# Reading a minibinder's interface with a VirK family protein

We begin with a 64-residue minibinder modelled against a VirK family protein from Rhizobium.

Target sequence: MLRRLIGSSVALLVVFGPAPAQEPTRVPEFDEIVGALSQAKQVTVIIDFSRCIGSLDSAPPRILAGLKIQSFMVVDGDQIAFSDAHATLDKDGKPFTDYVRYHVNREGIVEIRHSMVHTGGLAIKPAETYRCSIGNAAHFIW

Starting binder: DAIIEILKKLTKSDDDEIANDAWFAYAEYLQQNGRSLTKEEKKEFKEQHQKYQAKKDNEDDPFQ

This is the structural model for those sequences.
Amino acid sequence: MLRRLIGSSVALLVVFGPAPAQEPTRVPEFDEIVGALSQAKQVTVIIDFSRCIGSLDSAPPRILAGLKIQSFMVVDGDQIAFSDAHATLDKDGKPFTDYVRYHVNREGIVEIRHSMVHTGGLAIKPAETYRCSIGNAAHFIW
Amino acid sequence: DAIIEILKKLTKSDDDEIANDAWFAYAEYLQQNGRSLTKEEKKEFKEQHQKYQAKKDNEDDPFQ
């Protein structure tokens, strides 16, 4: 009885080699992203801010950021909206909220608005806006 | 280059949405060609975008 169980286990371990050659990389279209989100797939967006166009006169930050998209809206069939917010403290220990709002358009641009607001609703500084092209600065993965 | 001249003209549009979009397109076009805005152009872009964004923030649309 014990000999039969050992033999079966060894045979199963040989079957699972790595997959064949990788598929060509392509940029998903807007409707594919909407489809993945609408089918409740776990869609992550990766943003390389250094490749985005920012509206400030300083260089874009050297930040690579990732977000699992938890809640989303499709607005007028031509824009995906989602956001991220977290409460934190500044260097002086004063509480603020860091808001990041994302809008994906049909042209394959992710527009990102970054706002920092003190608890109580006062903005810390003007909001920053970035435009990030899908396939260059913004990558959707599922 | 004819594309640069068109984009520069559009950045000076009296329509703030057109000017805002043109600034982003111009900056992106330069970046794709290994270039960037000059310091003066960056300042002008920032000022125009802040004007546009202040106008948008005053609108009654929670999804902007």

Each effect described rests on a predicted interface, so structures and outcomes alike are computed rather than measured.

On the binder's second helix, F24, A27, E28 and Q31 gather around target loop residue I53. F24 also lies against target T129 and R131, E28 hydrogen-bonds to target S133, and D21 forms a salt bridge with R131.

On the third helix, K42, F45, K46 and H49 follow the target loop from S55 to D57, with H49 also hydrogen-bonding to target T129. Binder Q53 and D57 meet target R113. In the tail, F63 and Q64 make backbone hydrogen bonds to target H103 and R101, respectively.

Each candidate is built from the best design so far, the parent sequence, and compared with it. Substitutions always name binder residues.

## 1. E28P, K42F and Q53H

Should we expect E28P, K42F and Q53H to boost binding?

Result: No, a large decline is predicted, and the candidate cannot be placed reliably on the target. Proline may disrupt the second helix where E28 meets target I53 and S133, while phenylalanine removes a positive charge beside target D57. Neither can be separated from the change next to target R113.

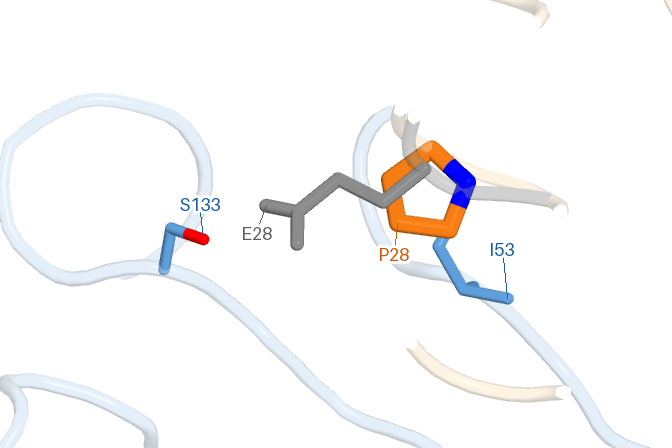
E28P overlaid on the parent's pose near target I53 and S133, with the old side chain gray, the new one orange and target residues blue. Throughout, dashed lines are the polar contacts of just the one model drawn; a bond that most other predictions lack is treated as absent in the text.

## 2. E28M

Would the E28M candidate bind better or worse than the parent sequence?

Result: Better, by prediction. Methionine gives up the hydrogen bond to target S133, keeps the contact with I53, and reaches I109 and R131. A flexible, nonpolar side chain probably suits these isoleucines and the arginine's hydrocarbon stem better than a charged glutamate. Binder Q31 also gains a hydrogen bond to the backbone of target R51. E28M is carried forward.

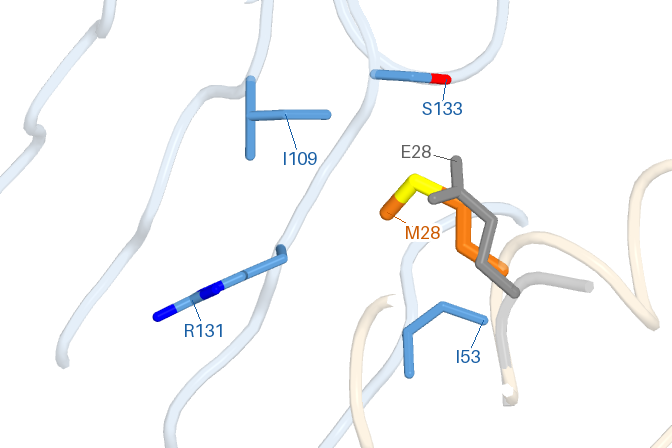
E28M with target I53, I109, R131 and S133.

## 3. A27I, Q31H and K46Y

Is the candidate with A27I, Q31H and K46Y worse at binding?

Result: Yes, it is predicted to be far worse, with no dependable pose. Isoleucine may crowd target I53 where alanine fits, histidine may miss Q31's hydrogen bond, and tyrosine cannot keep K46's salt bridge to target D57. Any of these could contribute.

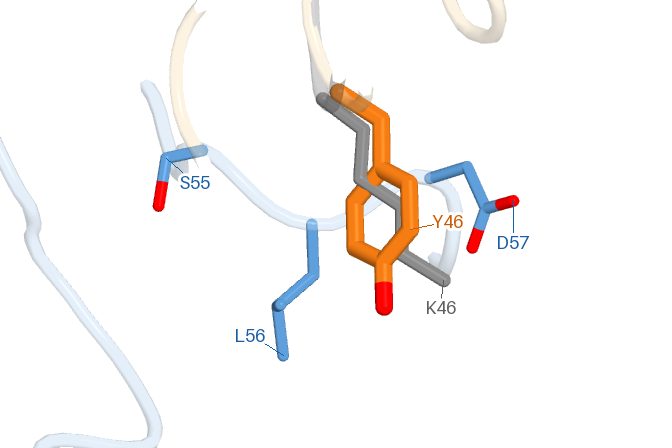
K46Y overlaid on the parent's pose near target S55, L56 and D57.

## 4. D21Y

Should we expect D21Y to strengthen binding?

Result: No, expect a steep decline, with the binder's position left uncertain. In the parent sequence, this second-helix aspartate pairs with target R131. Tyrosine removes the charge and adds bulk. Because the substitution stands alone, it suggests that a small acidic side chain matters here.

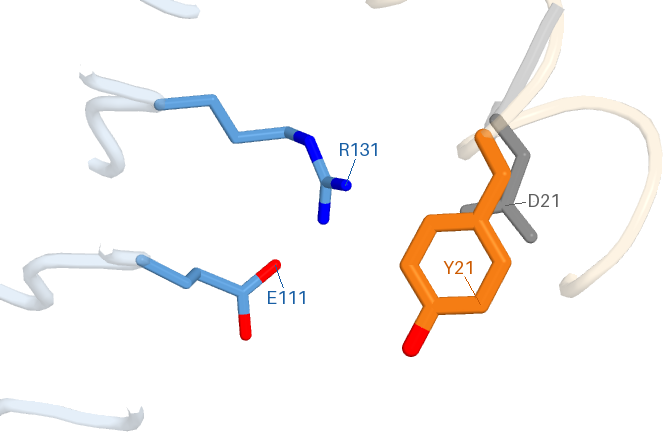
D21Y with target E111 and R131.

## 5. F24Y, K42Y and F63S

Would the candidate with F24Y, K42Y and F63S bind the target better or worse than its parent?

Result: Much worse, in a prediction that yields no convincing pose. F24 nestles among target I53, S55, T129 and R131, where an added hydroxyl may not fit. The candidate also loses the charge beside target D57 and the ring resting on target V75, so the cause remains open.

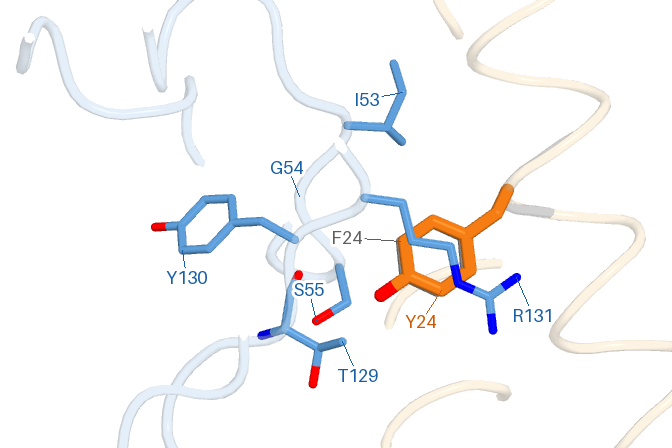
F24Y overlaid on the parent's pose near target I53, S55, T129 and R131.

## 6. Q64N

Is the Q64N candidate worse at binding than its parent?

Result: No, it is predicted to be equivalent. The terminal glutamine only grazes target R101, and the shorter asparagine makes no consistent contact, so there seems little to lose. The pose shifts, and the parent sequence stays.

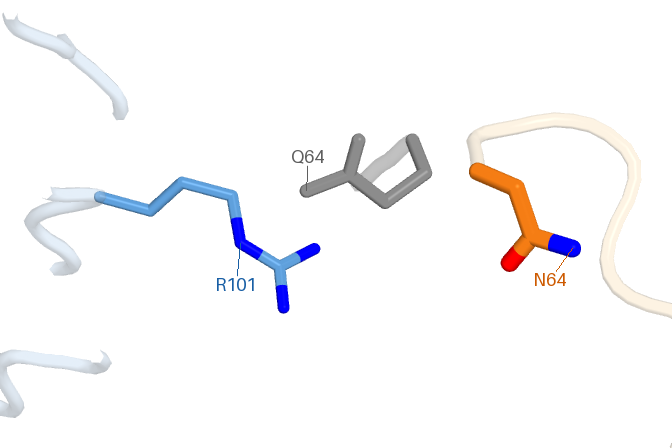
Q64N with target R101.

## 7. Q31I

Should we expect a boost from Q31I?

Result: No, predicted binding falls sharply, and no trustworthy pose emerges. Q31 touches target I53 and hydrogen-bonds to the R51 backbone. Isoleucine offers no polar group, and its branching near the backbone may fit this helical site poorly. A nonpolar neighbour evidently does not guarantee that a nonpolar substitution will help.

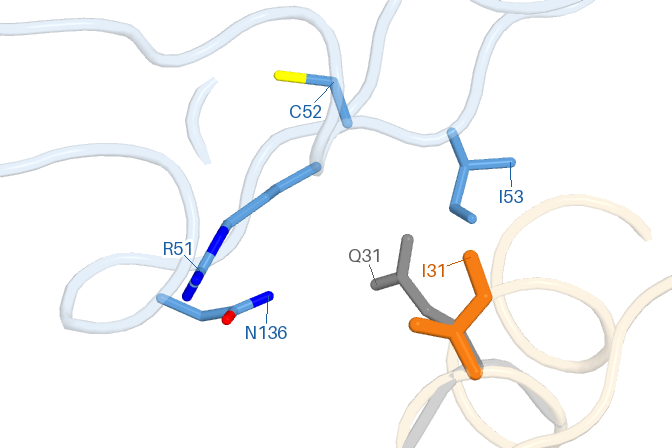
Q31I overlaid on the parent's pose near target R51, C52 and I53.

## 8. Q53F, D57Y and F63V

Would a candidate carrying Q53F, D57Y and F63V bind better or worse?

Result: Far worse, as modelled, with its placement unresolved. Binder Q53 and D57 only brush target R113 in the parent sequence. Aromatic rings may be awkward at that polar edge, and valine may be too short to replace F63 against target V75. Their effects cannot be separated.

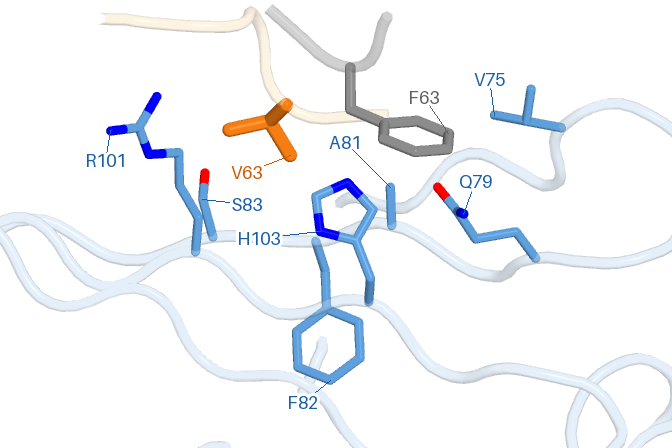
F63V with target V75, R101 and H103.

## 9. F24L, F45I and Q64K

Do F24L, F45I and Q64K leave the binder worse off?

Result: Yes, the predicted loss is large, and the pose is unreliable. Both phenylalanines lie against target S55, with F24 also covering I53, T129 and R131. Smaller side chains may leave gaps despite being nonpolar, although lysine near target R101 could also be unfavorable.

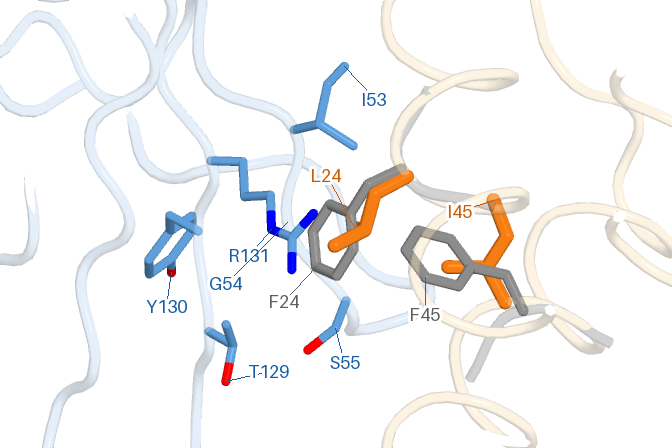
F24L and F45I overlaid on the parent's pose near target I53, S55, T129 and R131.

## 10. Q64L

Should we expect Q64L to improve binding?

Result: No, expect essentially no change. Where glutamine scarcely reaches target R101, the leucine residue makes a backbone hydrogen bond to it. Such a bond needs no particular side chain, which may explain why both leucine and asparagine are tolerated. The parent sequence is retained.

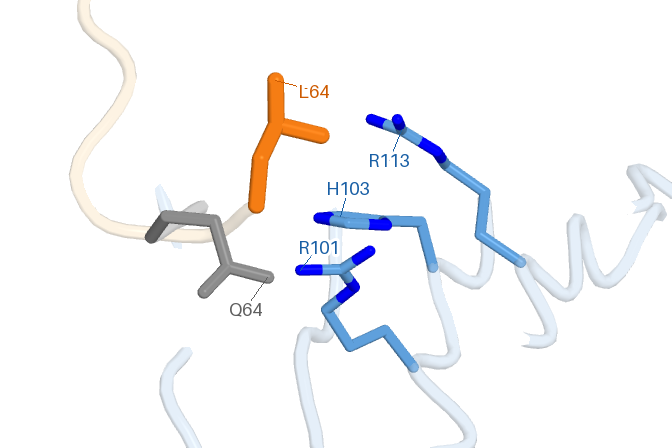
Q64L near target R101, H103 and R113, with the parent laid onto the new pose.

## 11. F24K, F45L and Q64D

Would the F24K, F45L and Q64D candidate bind better or worse than the parent sequence?

Result: Much worse in the prediction, with no credible pose. Lysine puts a positive charge where F24 lies against target I53 and R131, and leucine removes the ring beside target S55. These seem likelier causes than the tail substitution, though none is isolated.

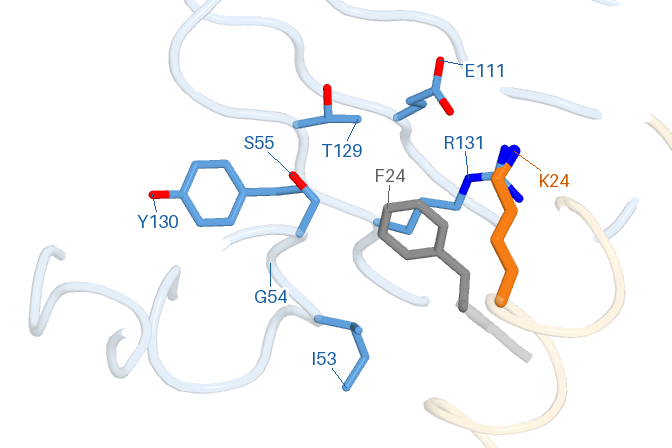
F24K overlaid on the parent's pose near target I53, T129 and R131.

## 12. M28R, Q53F and F63L

Is the candidate with M28R, Q53F and F63L a worse binder?

Result: Yes, it is expected to be far worse, and its position is uncertain. Arginine brings charge to methionine's nonpolar patch at target I53 and I109, close to the like-charged R131. That is a plausible penalty, but adding a ring near target R113 and removing one from V75 may matter too.

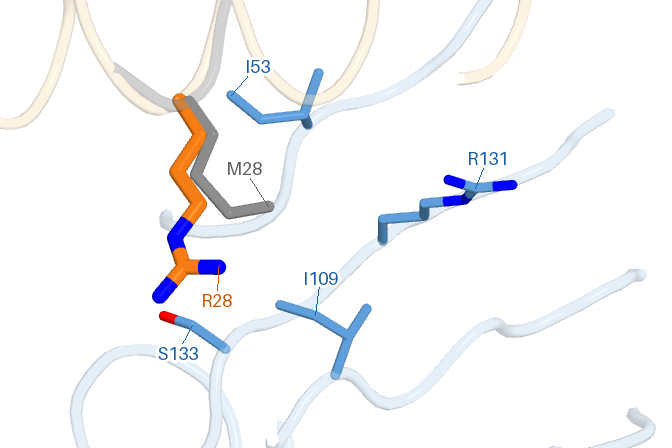
M28R overlaid on the parent's pose near target I53, I109 and R131.

## 13. N20L, Q31R and F63M

Should we expect N20L, Q31R and F63M to boost binding?

Result: No, a large drop is predicted, without a secure pose. N20 has only a glancing contact with target R131. Arginine may be too long to reproduce Q31's fit against target I53 and the R51 backbone, while methionine lacks F63's flat face for target V75. The responsibility may be shared.

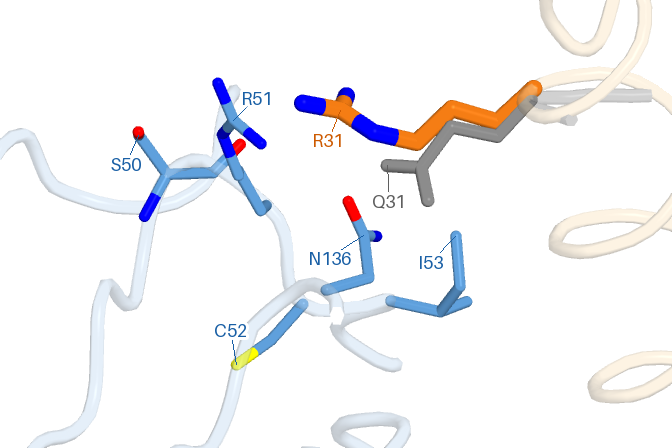
Q31R overlaid on the parent's pose near target R51, C52 and I53.

## 14. H49F, F63N and Q64V

Would the H49F, F63N and Q64V candidate bind better or worse?

Result: Far worse, by prediction, with no clear placement. H49 sits against target S55 and hydrogen-bonds to T129, and phenylalanine keeps a ring but cannot make that bond. The tail also changes beside target V75 and R101, so histidine's importance remains an inference.

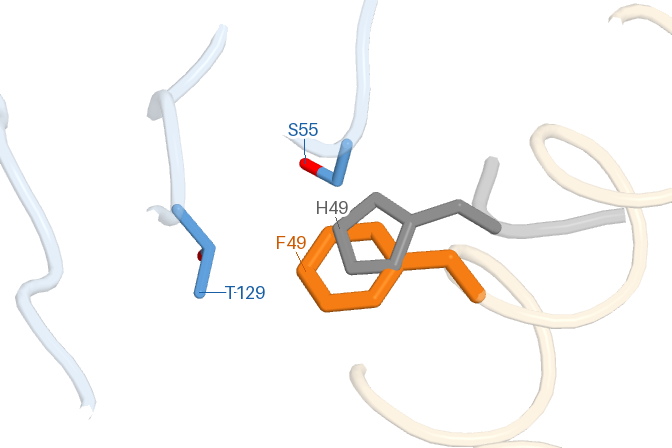
H49F with target S55 and T129.

## 15. K42R, Q53R and Q64N

Is the candidate with K42R, Q53R and Q64N worse at binding?

Result: No, it is predicted to be better. R42 preserves the positive charge and the contact with target D57. R53 rests against target R113, which glutamine only brushed, despite their like charges, and N64 makes a backbone hydrogen bond to target R101.

Q64N alone makes little difference, which points toward the arginines, but the contacts do not clearly explain the gain. All three substitutions are carried forward.

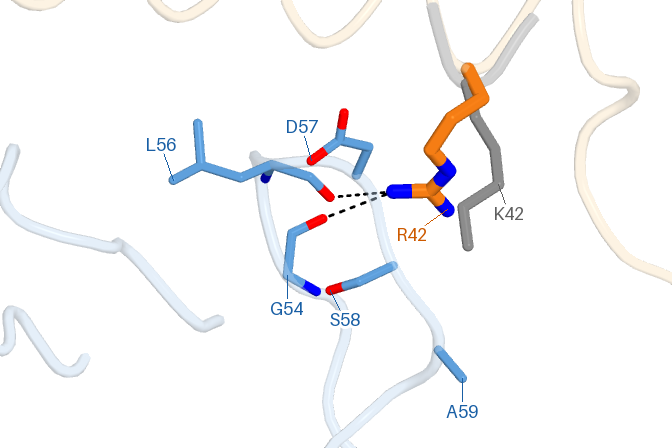
K42R with target G54, L56, D57 and S58.

## 16. Q32E, Q50L and N58A

Should we expect Q32E, Q50L and N58A to boost binding?

Result: Yes, a boost is predicted. None of the original residues has a lasting target contact, and neither does E32 or A58. L50, however, extends from the third helix to target L56, a natural nonpolar partner.

Binder R42 also gains contact with target S58, while K46 loses its salt bridge to target D57 and F63 its backbone hydrogen bond to target H103. The leucine pairing may outweigh these losses, though it is not tested alone. All three substitutions are kept.

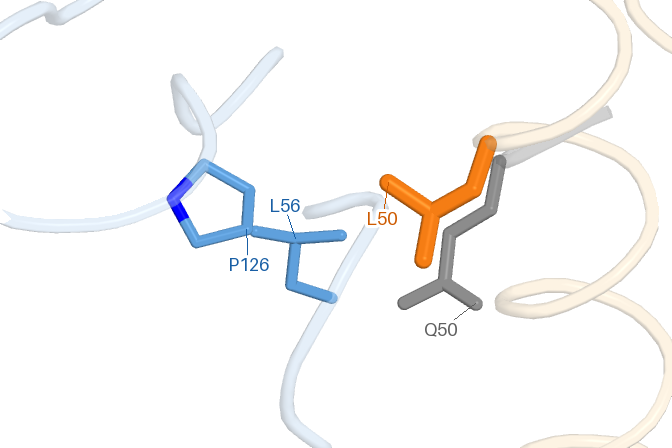
Q50L with target L56 and P126.

## The resulting design

The best design overall combines E28M, Q32E, K42R, Q50L, Q53R, N58A and Q64N. It is predicted to bind far better than the starting design, with a confidently modelled interface.

Final binder: DAIIEILKKLTKSDDDEIANDAWFAYAMYLQENGRSLTKEERKEFKEQHLKYRAKKDAEDDPFN

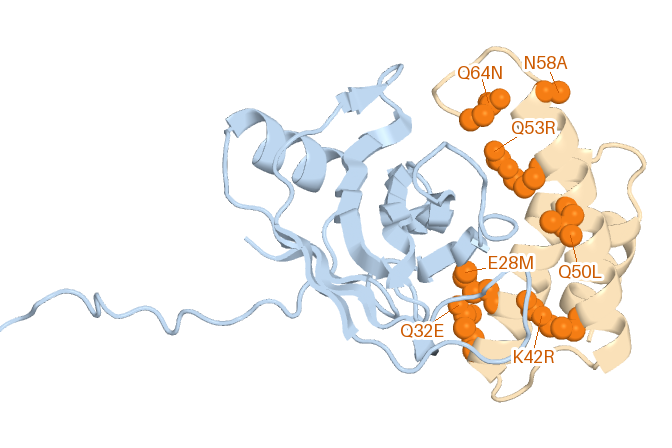
The final complex, with the target pale blue, the binder pale orange and side chains that differ from the start as orange spheres.

## What this target wants

The predictions favor close packing around target I53, with aromatic F24, small A27 and flexible, nonpolar M28 on the binder. They also favor acidic D21 opposite target R131, and glutamine at 31, although its hydrogen bond to target R51 is absent from the final model. Single substitutions support the choices at 21, 28 and 31 most directly.

Along target residues 54 to 58, the favored binder has positively charged R42 hydrogen-bonding to the backbone, aromatic F45 against S55, and K46 and L50 against L56. Its H49 hydrogen-bonds to target S55 and T129. Farther along, binder R53 meets target R113 and F63 covers target M73 and V75, while position 64 accepts glutamine, asparagine or leucine.

The predictions argue most clearly against tyrosine at 21 and isoleucine at 31. On weaker evidence from combined substitutions, they also discourage proline or arginine at 28, aromatic rings at 42 or 53, and replacing F24, F45, H49 or F63.